Ile35 lies in a loop of YajC, a preprotein translocase subunit from Enterococcus faecalis, and a 73-residue minibinder gathers side chains from its second helix around it. The binder's third helix covers the target's Leu38, Tyr56 and Phe61.Target sequence: MLLCIFICFVHKKSKKKERQDFLNNLQPGDAVVTIGGLHGVISEISSDKKKVTLDYEGAFFDFDQQSIRAKK

Starting binder: MKEFEKFAKKAKKAKSVEEALKLIDEFHKQAIKFYEENEDEEISEEKRAFFVSIEKAIIKKLMKLAKLEAANQ

A model of the two together, with the target as the first chain:
């Protein structure tokens, strides 16, 4: 009972840190894929890193950092 | 995945960049929740293709609207 709750808690913290480390390592020029599965290239990242600008054929759209699923 | 069908339909009806941006933001929030709930499960290629089709529809509309609004500025 208590051991299972502890293991789940530790697992959640590890995955959260890995996710945040990934987001913190994003840089302009990175080829990424969104949570919706579409590819984009990062043109700009806000100073607090909460906003990521993607370039789609010269149209620039700001997305929440959480919308970035993976780096290509 | 029935809950996600509405986004493609709403994308066709969006009439402003603001409306389309709210739509893709909401789609992303729901998609994030879906992946969190299925974190340890393999997501089928069919489900991934469905998400891609929805995002393509929203982005296509968003780009069209953005070009129109820029031309009117």
């Amino acid at each position: 009972m208590l051991l299972c709750i502890f293991i789940c808690f530790v697992h959640k913290k590890s995955k959260k840190k890995e996710r945040q480390d990934f987001l913190n390592n994003l840089q302009p020029g990175d080829a990424v894929v969104t949570i919706g599965g579409l590819h984009g290239v990062i043109s700009e990242i806000s100073s607090d890193k909460k906003k990521v600008t993607l370039d789609y054929e010269g149209a620039f759209f700001d997305f929440d950092q959480q919308s970035i699923r993976a780096k290509k | 995945m029935k809950e996600f069908e509405k986004f493609a339909k709403k994308a066709k009806k969006a009439k402003s960049v603001e409306e389309a941006l709210k739509l893709i933001d909401e789609f992303h929030k729901q998609a994030i929740k879906f992946y969190e709930e299925n974190e340890d499960e393999e997501i089928s290629e069919e489900k991934r293709a469905f998400f891609v089709s929805i995002e393509k529809a929203i982005i296509k509309k968003l780009m069209k609207l953005a070009k129109l609004e820029a031309a009117n500025q």

All structures and binding effects here come from computation, not experiment. Each mutant is made from the baseline, the best binder so far, and compared with it.

## Positions 32 and 55

What comes of valine in place of Ile32, which touches target Ile35 and Gln66, with lysine in place of Glu55, which hydrogen-bonds to target Thr34? Predicted binding is greatly reduced, and no reliable pose emerges. Reversing the charge may spoil the hydrogen bond, but either mutation could be responsible.

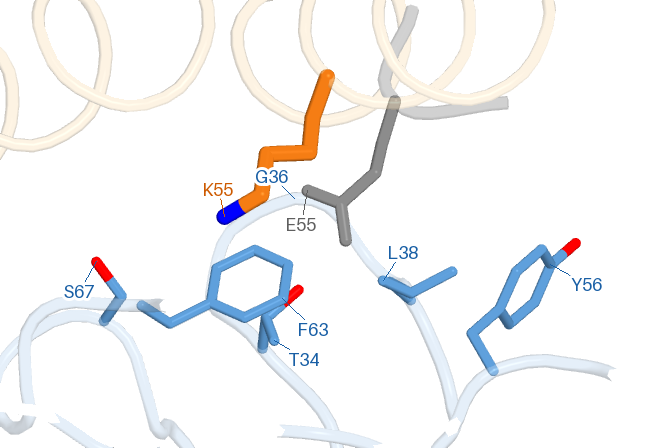
Lysine (orange) in place of Glu55 (gray), with target residues including Thr34, Gly36 and Leu38 in blue. Here and below, any dashes link polar atoms that lie close in one sampled model; the text follows the consensus of the predictions, so the two can differ.

## Serine at 55

Can serine in place of Glu55 serve against target Thr34, Gly36 and Leu38? It is predicted to be deleterious, leaving the binder's placement uncertain. Serine may be too short, or a poor substitute for a carboxylate as a hydrogen-bond acceptor.

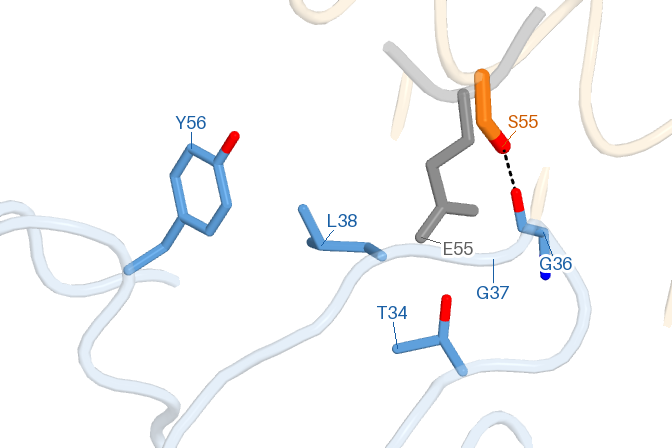
Serine in place of Glu55, near target Thr34, Gly36 and Leu38.

## Positions 28 and 32

Binder His28 lies against target Ile35 and Phe63 and hydrogen-bonds to target Ser67. What about serine in place of both His28 and its helical neighbour Ile32? The pair is predicted to destabilize the complex severely. No dependable pose is found, perhaps because such small side chains leave target Ile35 uncovered.

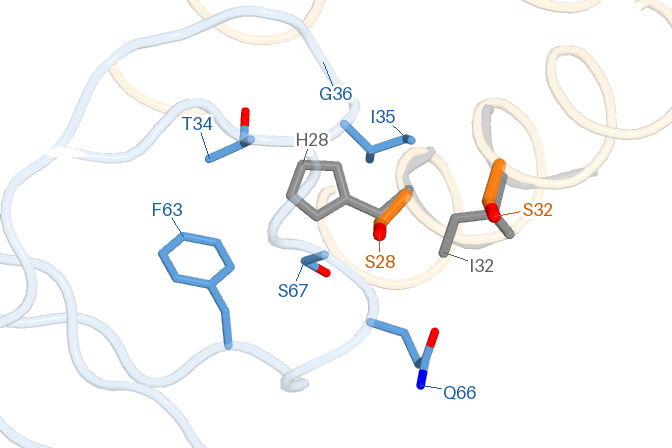
Serines in place of His28 and Ile32, overlaid on the baseline pose near target Ile35, Phe63 and Ser67.

## Positions 31 and 56

How does the binder fare with phenylalanine in place of Ala31, beside target Ile35, and aspartate in place of Lys56, against target Leu38? Predicted binding is sharply reduced, with no clear docking. The ring may be too bulky, or aspartate may lack the carbon chain that lysine lends to packing.

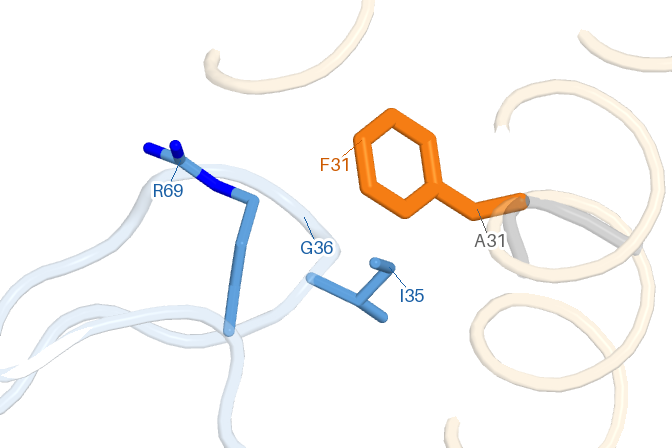
Phenylalanine in place of Ala31, overlaid on the baseline pose near target Ile35 and Gly36.

## Positions 28 and 55

What if the hydrogen-bond partners of target Ser67 and Thr34 turn hydrophobic, with phenylalanine in place of His28 and leucine in place of Glu55? This is predicted to be strongly deleterious. Neither new side chain can hydrogen-bond, which may explain the lack of a credible pose.

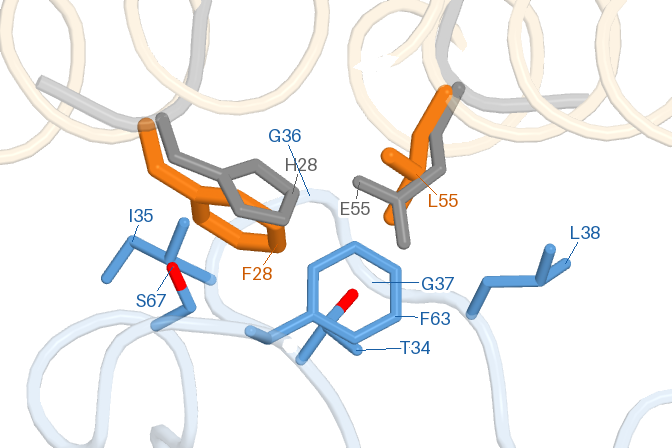
Phenylalanine and leucine in place of His28 and Glu55, overlaid on the baseline pose near target Thr34 and Ser67.

## Tyrosine at 62

What does tyrosine do in place of Leu62, which rests on target Phe61? Predicted binding is essentially unchanged, so leucine stays. Tyrosine keeps that contact, suggesting room for a ring. Gains and losses elsewhere may cancel: binder Ile59 reaches target Tyr56 and Phe61, while binder Val52 loses its backbone hydrogen bond to target Gly36.

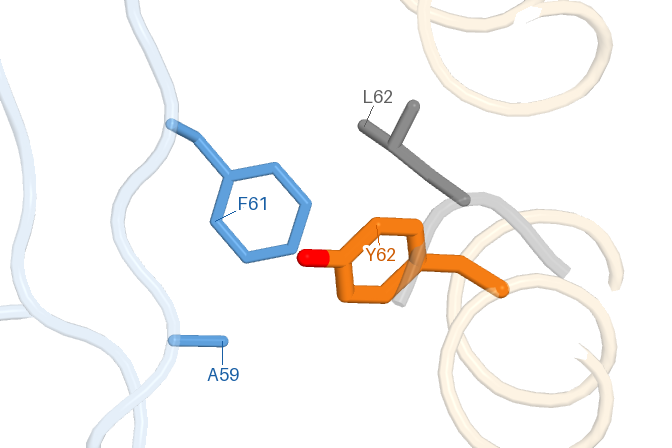
Tyrosine in place of Leu62, near target Ala59 and Phe61.

## Leucine at 27

What follows from leucine in place of Phe27, whose ring meets target Gly36? The mutation is predicted to destabilize the complex greatly, and the pose becomes unreliable. Glycine has no side chain, so a large ring may be needed to reach it, or to brace the binder's own helices.

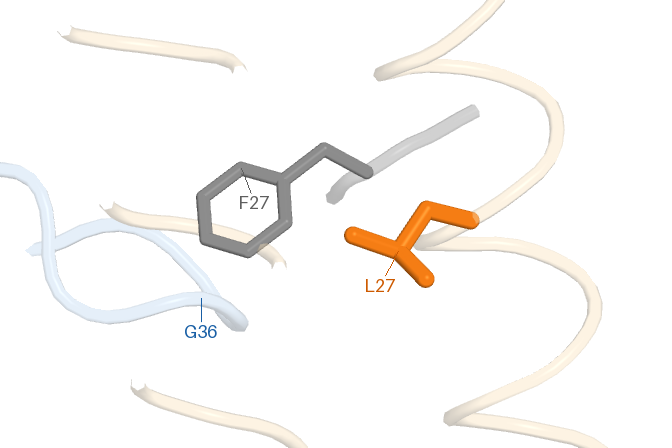
Leucine in place of Phe27, near target Gly36.

## Positions 28 and 39

How about asparagine in place of His28, the partner of target Ser67, plus aspartate in place of Glu39, a loop residue salt-bridged to target Lys15? Predicted binding is much reduced, without a trustworthy pose. Since aspartate keeps the charge, the missing histidine ring is the likelier cause, though it is not isolated here.

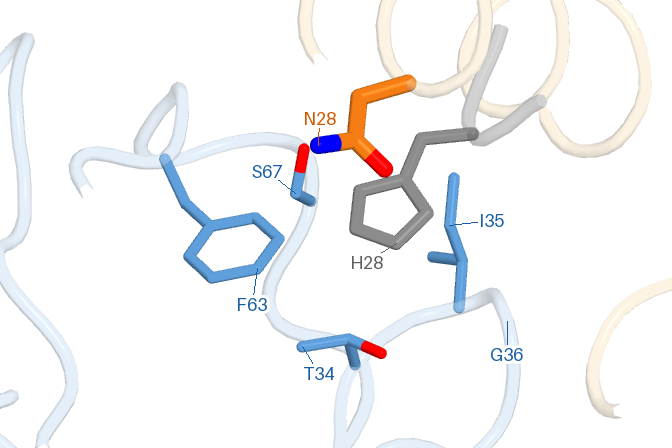
Asparagine in place of His28, near target Ile35, Phe63 and Ser67.

## Valine at 31

What is the effect of valine in place of Ala31, next to target Ile35? It is predicted to be beneficial, and this mutant becomes the baseline. Valine keeps the contact, and its extra methyl groups probably fill the space better. Binder Ile59 also gains target Tyr56, while binder Phe27 eases away from target Gly36.

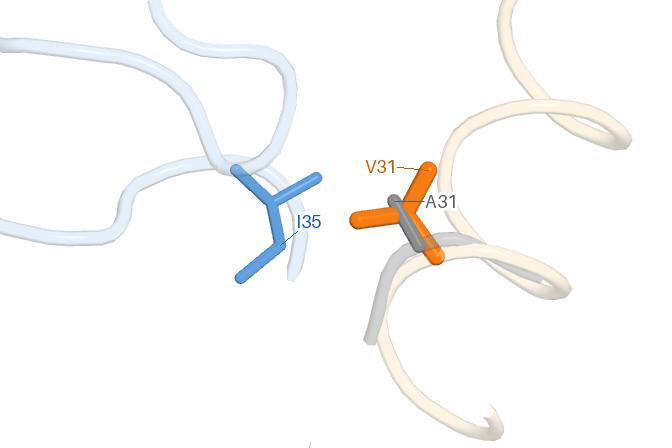
Valine in place of Ala31, near target Ile35.

## Positions 27 and 32

What happens with glutamine in place of Phe27, now only grazing target Gly36, and methionine in place of Ile32, against target Ile35 and Gln66? Together they are predicted to be highly deleterious. The contacts persist and do not explain this; phenylalanine may matter for the binder's fold.

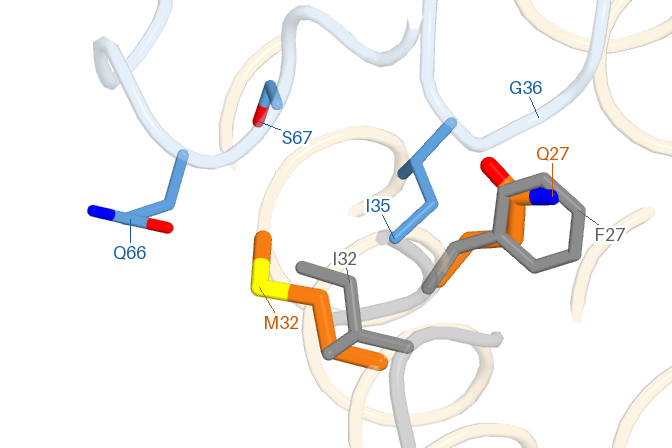
Glutamine and methionine in place of Phe27 and Ile32, near target Ile35, Gly36 and Gln66.

## Positions 55 and 62

Binder Glu55 hydrogen-bonds to the target's Thr34 and Gly36 backbone, and binder Leu62 touches target Phe61. What about aspartate in place of Glu55 and methionine in place of Leu62? Predicted binding is improved, and both are carried forward. Asp55 keeps target Thr34 but shifts its backbone bond to target Leu38, while Met62 stays on the ring. The shorter acid may fit more snugly, though either mutation could supply the gain.

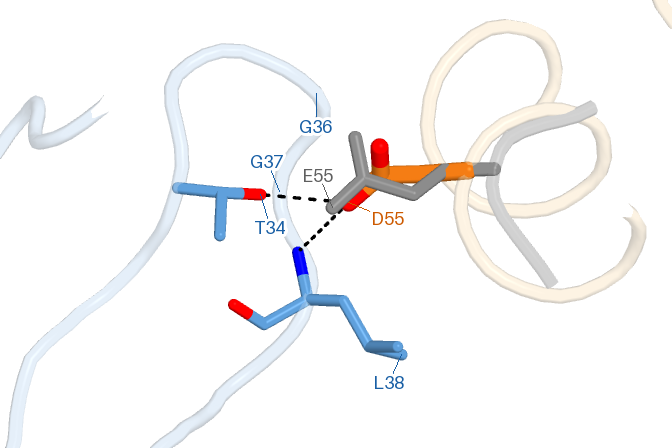
Aspartate in place of Glu55, near target Thr34, Gly36 and Leu38.

## Positions 52 and 63

What results from tyrosine in place of Val52, over target Gly37, and isoleucine in place of Met63, against target Tyr56, Glu57 and Phe61? The pair is predicted to stabilize the complex and joins the baseline. Tyr52 retains the backbone bond to target Gly36 and extends to target Leu38, Ile63 keeps methionine's partners, and binder Lys67 gains a salt bridge to target Glu57. Broader packing may help, but the credit cannot be divided.

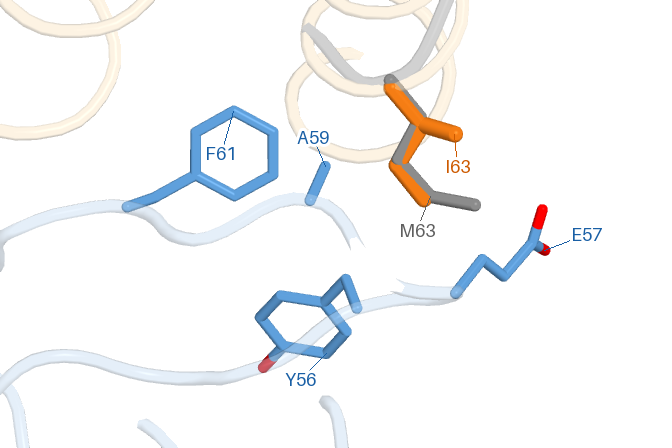
Isoleucine in place of Met63, near target Tyr56, Glu57 and Phe61.

## Threonine at 28

Can threonine in place of His28 serve among target Ile35, Phe63 and Ser67? Predicted binding is drastically reduced, and no convincing pose remains. Given the serine, phenylalanine and asparagine mutants, this spot seems to need both a ring and a hydrogen bond.

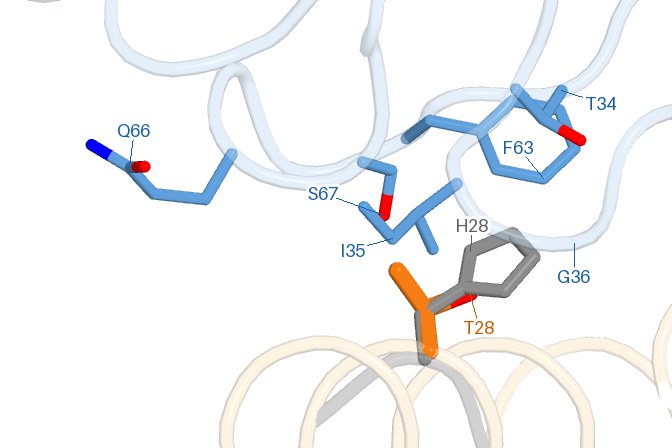
Threonine in place of His28, overlaid on the baseline pose near target Ile35, Phe63 and Ser67.

## Asparagine at 67

What changes with asparagine in place of Lys67, the salt-bridge partner of target Glu57? The mutation is predicted to be neutral and is not kept. Asparagine makes no lasting target contact, so the bridge probably adds little, as is common for charges exposed to water.

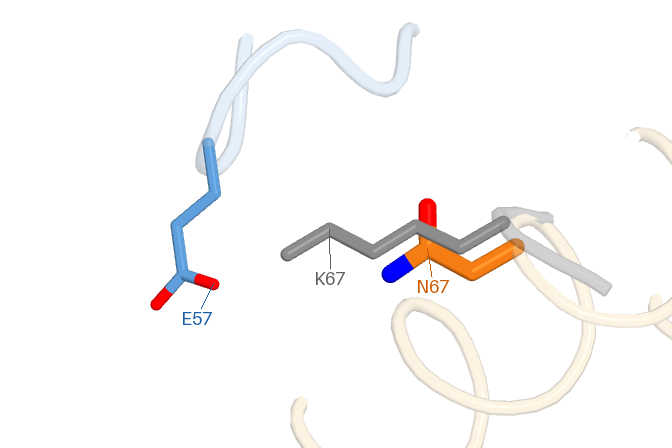
Asparagine in place of Lys67, near target Glu57.

## Positions 32 and 33

How about phenylalanine in place of Ile32, on target Ile35 and Gln66, with alanine in place of Lys33, which has no regular target partner? Predicted binding is about the same, and the baseline stands. The ring holds target Ile35 and exchanges target Gln66 for Arg19, apparently an even trade; Ala33 stays off the interface.

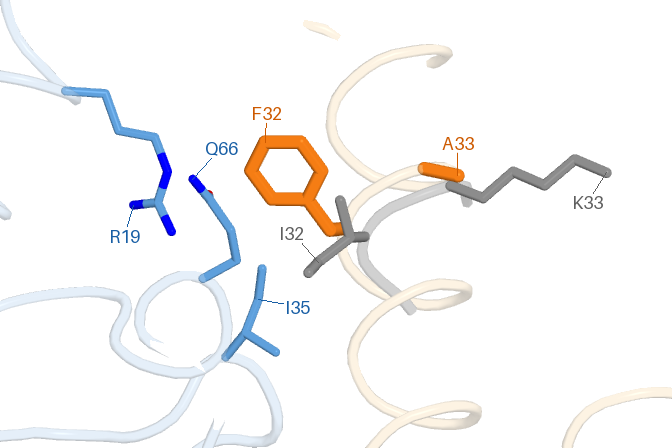
Phenylalanine and alanine in place of Ile32 and Lys33, with target Arg19, Ile35 and Gln66.

## Positions 55 and 63

What comes of glutamine in place of Asp55, bonded to target Thr34 and Leu38, and lysine in place of Ile63, against target Tyr56, Glu57 and Phe61? They are predicted to destabilize the complex badly, leaving its arrangement in doubt. Losing the carboxylate or pushing a charge into hydrophobic packing could each account for it.

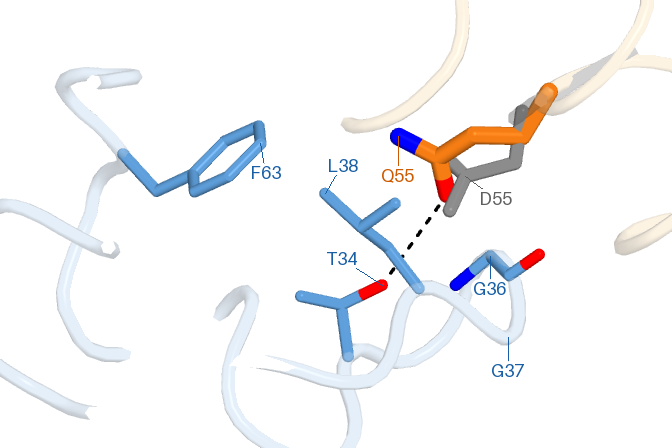
Glutamine in place of Asp55, near target Thr34, Gly36 and Leu38.

## Positions 16 and 59

What about threonine in place of Ser16, in a loop off the interface, with valine in place of Ile59, on target Leu38 and Tyr56? This mutant is predicted to be neutral and is set aside. Thr16 finds no partner, and valine keeps both of isoleucine's, so the lost carbon seems dispensable.

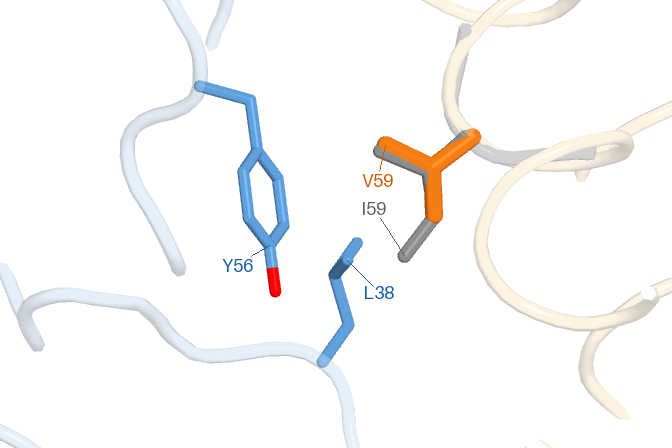
Valine in place of Ile59, near target Leu38 and Tyr56.

## Positions 32 and 67

How does phenylalanine in place of Ile32, beside target Ile35 and Gln66, combine with arginine in place of Lys67, paired with target Glu57? Predicted binding is effectively unchanged, and neither is adopted. The ring again trades target Gln66 for Arg19, and arginine adds a bond to the backbone of target Glu57, seemingly to little effect.

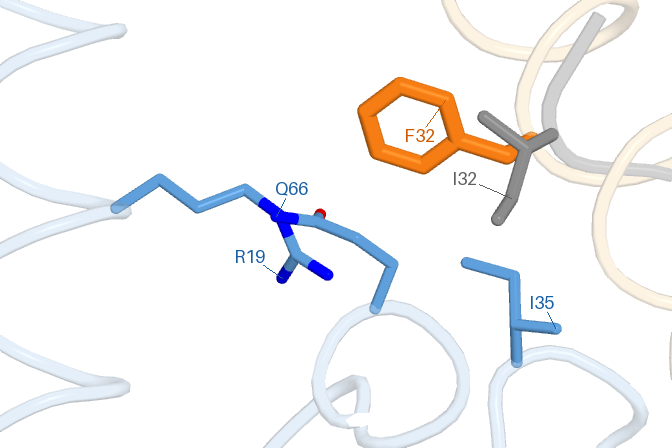
Phenylalanine in place of Ile32, near target Arg19, Ile35 and Gln66.

## Arginine at 67

What does arginine in place of Lys67, opposite target Glu57, do alone? It is predicted to be neutral, so lysine remains. Arginine makes both the salt bridge and the backbone hydrogen bond, but competition from water may offset the extra bond.

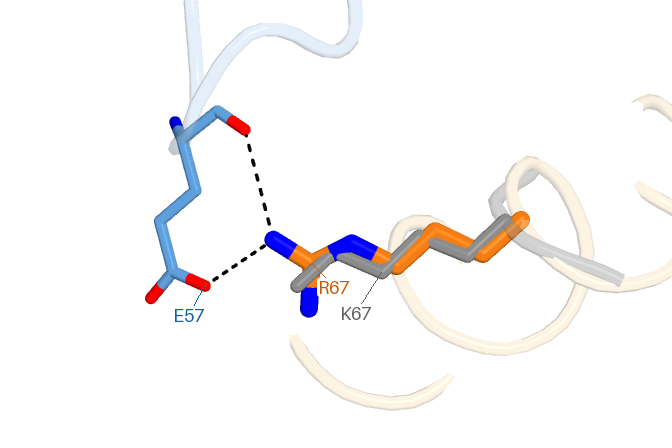
Arginine in place of Lys67, near target Glu57.

## What does this target want?

The best design has valine in place of Ala31, tyrosine in place of Val52, aspartate in place of Glu55, methionine in place of Leu62 and isoleucine in place of Met63. Its predicted binding is greatly improved over the start, and its interface is modelled with confidence.

Final binder: MKEFEKFAKKAKKAKSVEEALKLIDEFHKQVIKFYEENEDEEISEEKRAFFYSIDKAIIKKMIKLAKLEAANQ

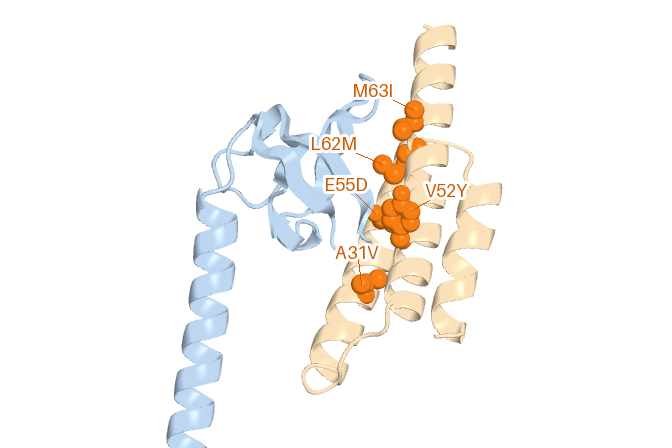
The final complex, with the target pale blue, the binder pale orange and side chains that differ from the start as orange spheres.

On the binder's second helix, the predictions favor histidine at 28, packing and hydrogen-bonding at once, and hydrophobic cover for target Ile35 from Val31, Ile32 and Tyr35. They also favor keeping Phe27, despite its slight contact.

On the third helix, they favor an acid at 55 facing target Thr34, and hydrophobic side chains at 52, 59, 62 and 63 across target Leu38, Tyr56 and Phe61. There is latitude for phenylalanine at 32, valine at 59, tyrosine at 62, and asparagine or arginine at 67.

The predictions argue against replacing binder His28 or Phe27, or removing the acid at 55. Phenylalanine at 31, aspartate at 56 and lysine at 63 are also suspect, though each appears only alongside another mutation.